# Swap by swap: a minibinder for a Kordiimonas DUF427 protein

The target was a DUF427 domain-containing protein from Kordiimonas.

Target sequence: MPVKHNNETVNGPGYAKNPDHQVNCENVTIDIKVSAAGVLLSRAQNAILLTETGYSPQYYVPRSAINFDALKEISLSTYCPFKGQARYWAIKDDEEDTPVLWGYDDPYLEVKQLSACAAFYTDRVEFRVTE

Starting binder sequence: MPEWVKDFLYSTGSDEPSEEELERFKELAKKNGYTLIRGILALWAFIKDAEDLSPEERERFQSIADQVVLEFLRP

All structures and binding outcomes described here were predicted by computation, and none was measured in an assay.

## The C-terminal end and the loop before helix 3

The first mutant, bearing I37L and P75I, was predicted to engage the target less tightly than the template, meaning the best design so far, here the starting binder. I37, in binder helix 3, had rested against target I74, L76 and P99. P75, the binder's last residue, had nestled against target A86, Y88 and W102 while its backbone hydrogen-bonded to K83 and Y104. The mutant could not be placed reliably, and neither swap could be blamed separately.

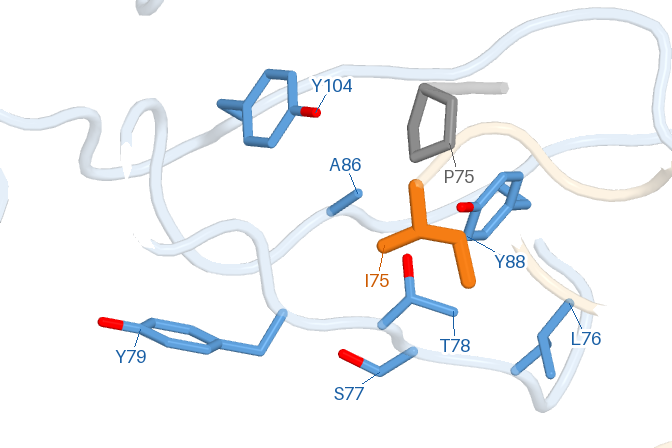
P75I overlaid on the earlier pose near target A86, Y88 and Y104, with the old side chain gray, the new one orange and target residues blue. The close-ups each come from a single predicted structure, whose polar contacts are dashed; the text follows the consensus of the predictions, so the two can differ.

With T35Y and P75L, the binder underperformed the template in the predictions. Binder loop residue T35 had touched target E96, but the mutant's position was too uncertain to assign new contacts. Leucine lacks the ring that restrains proline's backbone, so the terminus may have loosened, though the bulky tyrosine could also have been responsible.

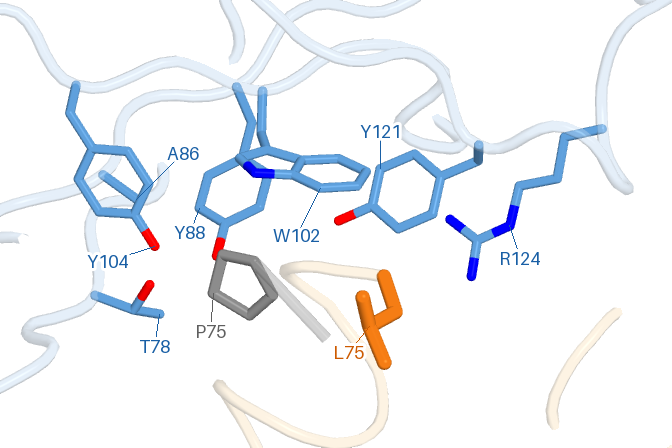
P75L overlaid on the earlier pose near target A86, Y88, W102 and Y104.

Against the target, the mutant with T35Y and R74M was modelled as performing worse than the template. Binder R74 had only grazed target W102, Y121 and D123. Even with the terminal proline intact, no dependable arrangement emerged, perhaps because of added bulk at binder position 35 or lost charge at 74.

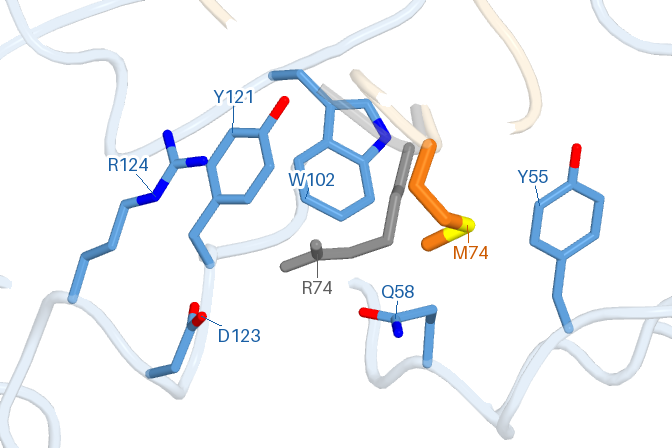
R74M beside target Y55, W102, Y121 and D123.

Applied to the template, F72L was predicted to disfavor binding. F72, in binder helix 4, had hydrogen-bonded to target R124 through its backbone. Leucine offers the same backbone atoms, so that contact did not explain why the mutant's placement became uncertain.

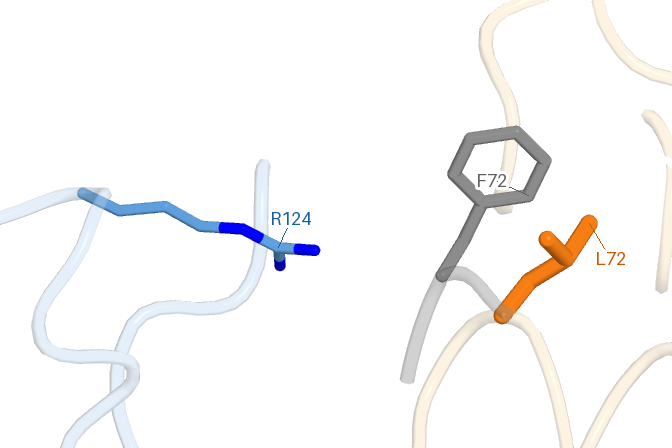
F72L beside target R124.

Against the template, V69A likely lost on predicted binding. Binder V69 had leaned on target T78, and the mutant had no well-defined docking position. Alanine is shorter than valine, so the swap plausibly removed packing that this version of the binder relied on.

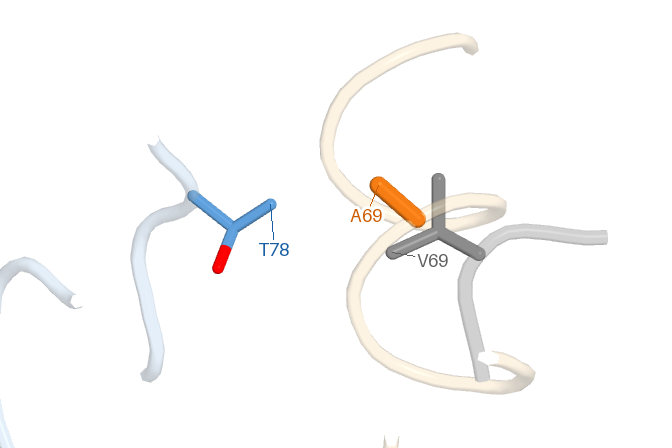
V69A beside target T78.

The binder bearing R74H and P75W was expected to hold the target less tightly than the template. The proline's contacts gave way to an unresolved interface. Tryptophan may have been too large for a spot bordered by target Y88 and W102, although the accompanying histidine prevented a clean reading.

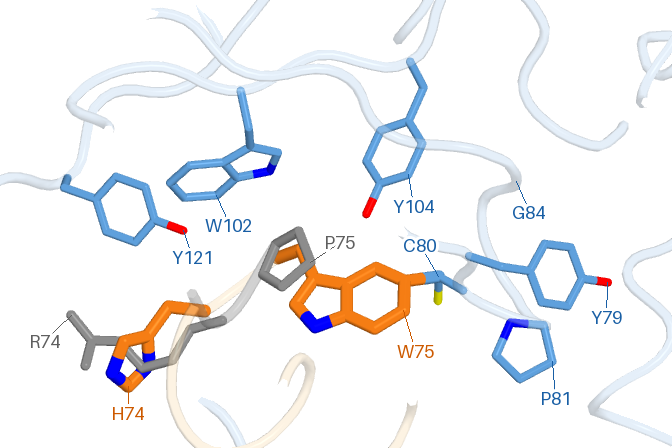
P75W and R74H near target Y79, W102, Y104 and Y121.

Assessed together, T35V and V69Y gave a binder computed to underperform the template. The original residues had met target E96 and T78, respectively, and their replacements could not be located with confidence. Valine removed a hydroxyl near an acidic side chain, while tyrosine put a large ring where a compact group had fitted. Either could have hurt, and the starting design remained the template.

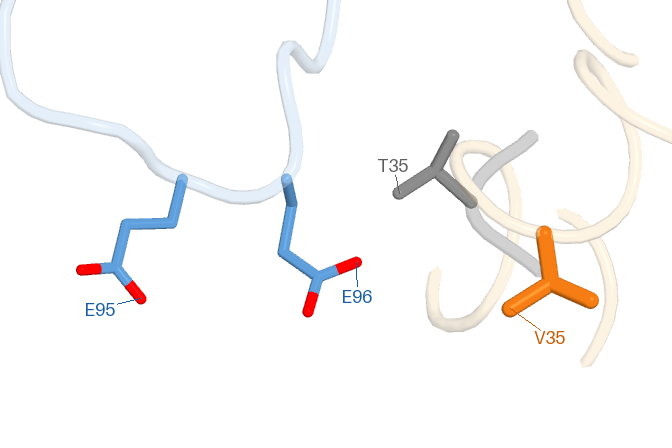
T35V overlaid on the earlier pose near target E95 and E96.

## Helix 4 and the charged periphery

Against the target, the D66N mutant performed far better than the template in the modelling. Binder D66 had made no lasting contact, whereas N66 lay against target T78 and Y79 and hydrogen-bonded to the Y79 backbone. Asparagine is about the size of aspartate, but it is neutral and can donate a hydrogen bond, which probably suited an exposed stretch of target backbone.

The binder also shifted. Its I37 left target I74 and L76 for T98, and its R38 replaced T35 against target E96, forming a salt bridge there. D66N was carried forward in the new template.

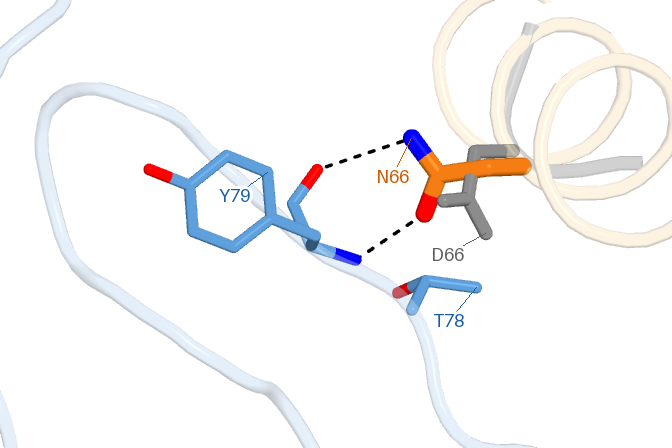
D66N beside target T78 and Y79, with the old binder overlaid on the new pose.

Added to that template, E71K was predicted to favor binding, and it too was kept. Neither residue at binder position 71 held a steady contact with the target, and binder R38 lost its packing against target E96, so the contacts did not explain the gain. The charge reversal might have acted through longer-range electrostatics or through the binder's own helix.

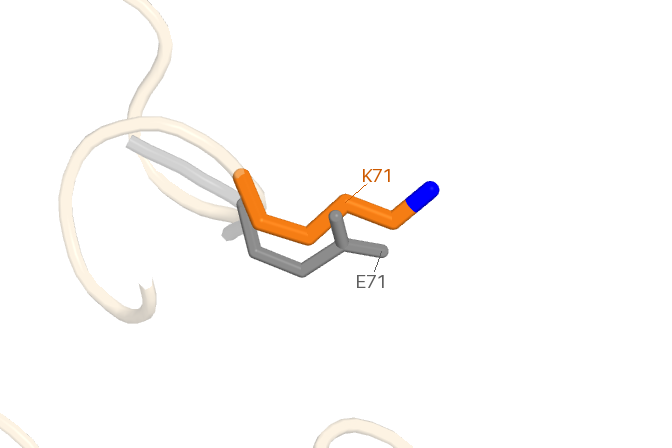
E71K, with no target residue close enough to be drawn.

Compared with the template, now carrying D66N and E71K, E16I likely lost on computed binding. Binder loop residue E16 had formed a salt bridge with target K17, while isoleucine found no stable partner. Binder L73 gained packing against target Y121, but this apparently did not offset exchanging a charged loop residue for a hydrophobic one.

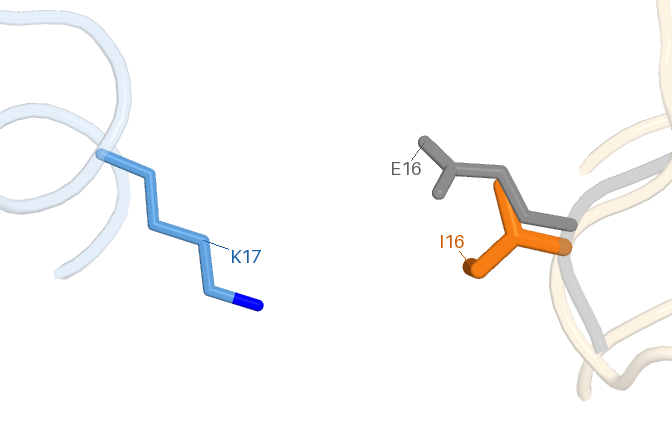
E16I near target K17.

The binder bearing Q67E was predicted to engage the target about as tightly as the template, and the swap was not kept. Neither glutamine nor glutamate at this helix 4 position touched the target consistently, which probably explained the tolerance. Binder L73 again picked up target Y121, without evident benefit.

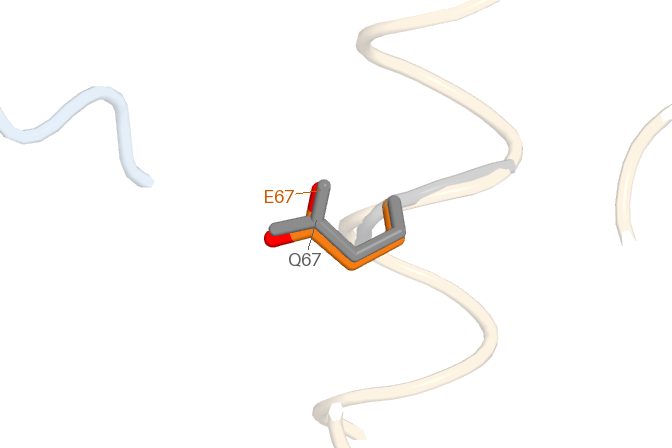
Q67E, with no target residue near enough to show.

## The tip of helix 4 and the loops

With L73A, the binder was computed to underperform the template by a wide margin. In the template, binder L73 had hydrogen-bonded through its backbone to target Y121. Alanine could in principle do the same, yet no credible bound position was found. The leucine side chain, which had lain against target L76, Y88 and P99 in the starting design, may have filled space or steadied the helix end that presented the bond.

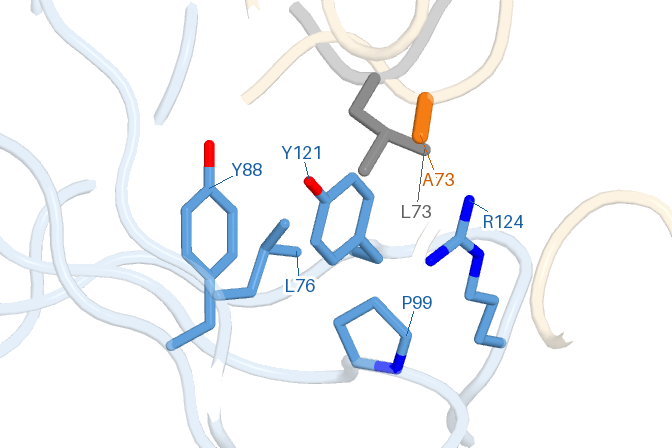
L73A among target L76, Y88, P99, Y121 and R124.

Against the target, the E16D mutant was predicted to perform on par with the template, which stayed unchanged. The shorter aspartate lost the salt bridge to target K17, just as isoleucine had. The bridge itself therefore seemed dispensable, and the difference between these swaps more likely came from keeping a polar or negative residue in the binder loop.

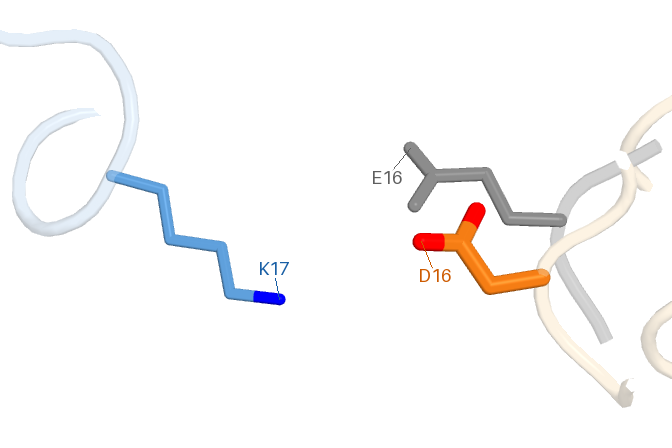
E16D near target K17.

Introduced into the template, R74Y disfavored modelled binding and was dropped. Both arginine and tyrosine rested on target Y55, and binder L73 gained contact with target Y121, so lost packing was not an evident cause. Arginine's charge or flexible reach may have supplied something that a rigid, neutral ring could not.

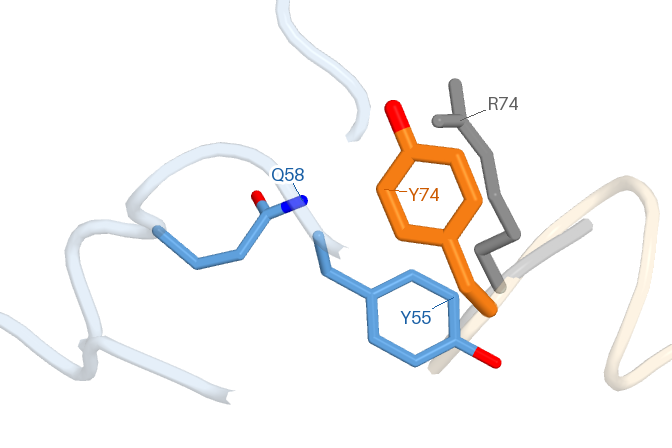
R74Y beside target Y55 and Q58.

## Helices 3 and 4 together

Against the template, the pairing of A42L and Q62E likely tied on predicted binding. Binder positions 42, in helix 3, and 62, in helix 4, made no persistent target contact before or after. The added bulk and charge presumably fell outside the interface, and neither swap was retained.

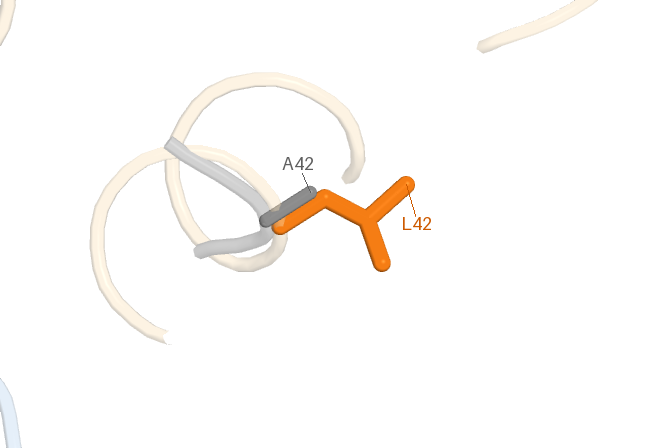
A42L, with no target residue within drawing distance.

The binder bearing I37T and V69A was predicted to engage the target more tightly than the template, and both swaps were kept. Binder I37 had touched target T98, whereas T37 sat against P99 and hydrogen-bonded to R124, a mixed role suited to threonine's methyl and hydroxyl groups. Binder V69 had contacted target L76 and T78, but A69 only brushed T78. Meanwhile, binder L70 gained packing against target Y79 and C80, and binder W44 lost contact with target S77.

The smaller side chains may have let the helices settle differently. V69A alone had fared worse in the starting design, but both the template and the accompanying swap differed here, so the gain could be assigned only to the pair.

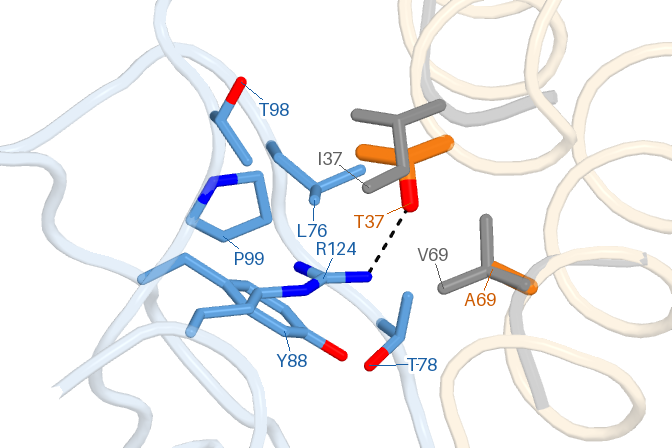
I37T and V69A near target L76, T78, T98, P99 and R124.

## The whole interface

That mutant was the best design overall. It carried I37T, D66N, V69A and E71K, had a confidently modelled interface, and was predicted to bind far better than the starting binder.

Final binder sequence: MPEWVKDFLYSTGSDEPSEEELERFKELAKKNGYTLTRGILALWAFIKDAEDLSPEERERFQSIANQVALKFLRP

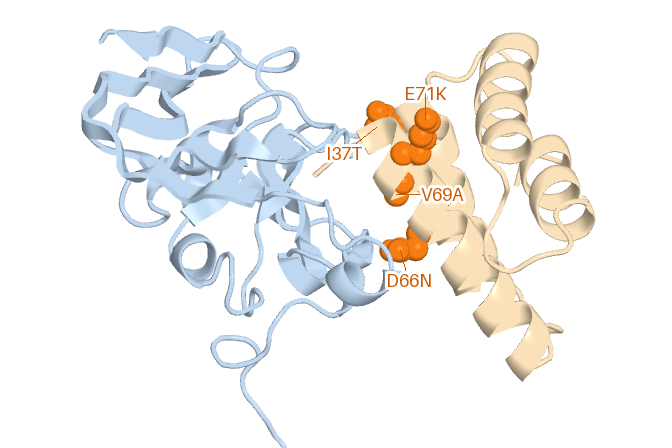
The whole final complex, with the target pale blue, the binder pale orange and the side chains changed from the start as orange spheres.

Along the target's L76 to C80 stretch, the predictions favored a neutral hydrogen-bonding residue among hydrophobic neighbors. Asparagine at binder position 66, reaching the target Y79 backbone, gave the clearest gain from a single swap. Binder L41, W44 and L70 supplied nearby packing, although none was varied. A small polar threonine at binder position 37, meeting target P99 and R124, was favored together with alanine at 69.

At the binder's C-terminus, the predictions favored leucine at 73, with its backbone bonded to target Y121, and arginine at 74, lying on target Y55 and bonding to the G54 backbone. Proline at 75 fitted against target Y88 and W102, with backbone bonds to K83 and Y104. Every mutant replacing it fared worse, though each carried another swap. Phenylalanine at 72 and lysine at 71 were also preferred, for reasons the contacts left open.

The predictions argued most strongly against trimming binder L73 to alanine or leaving aspartate at 66, and also against a hydrophobic residue at 16, where either acidic side chain served. Binder positions 42, 62 and 67 tolerated the swaps tried but offered no predicted gain.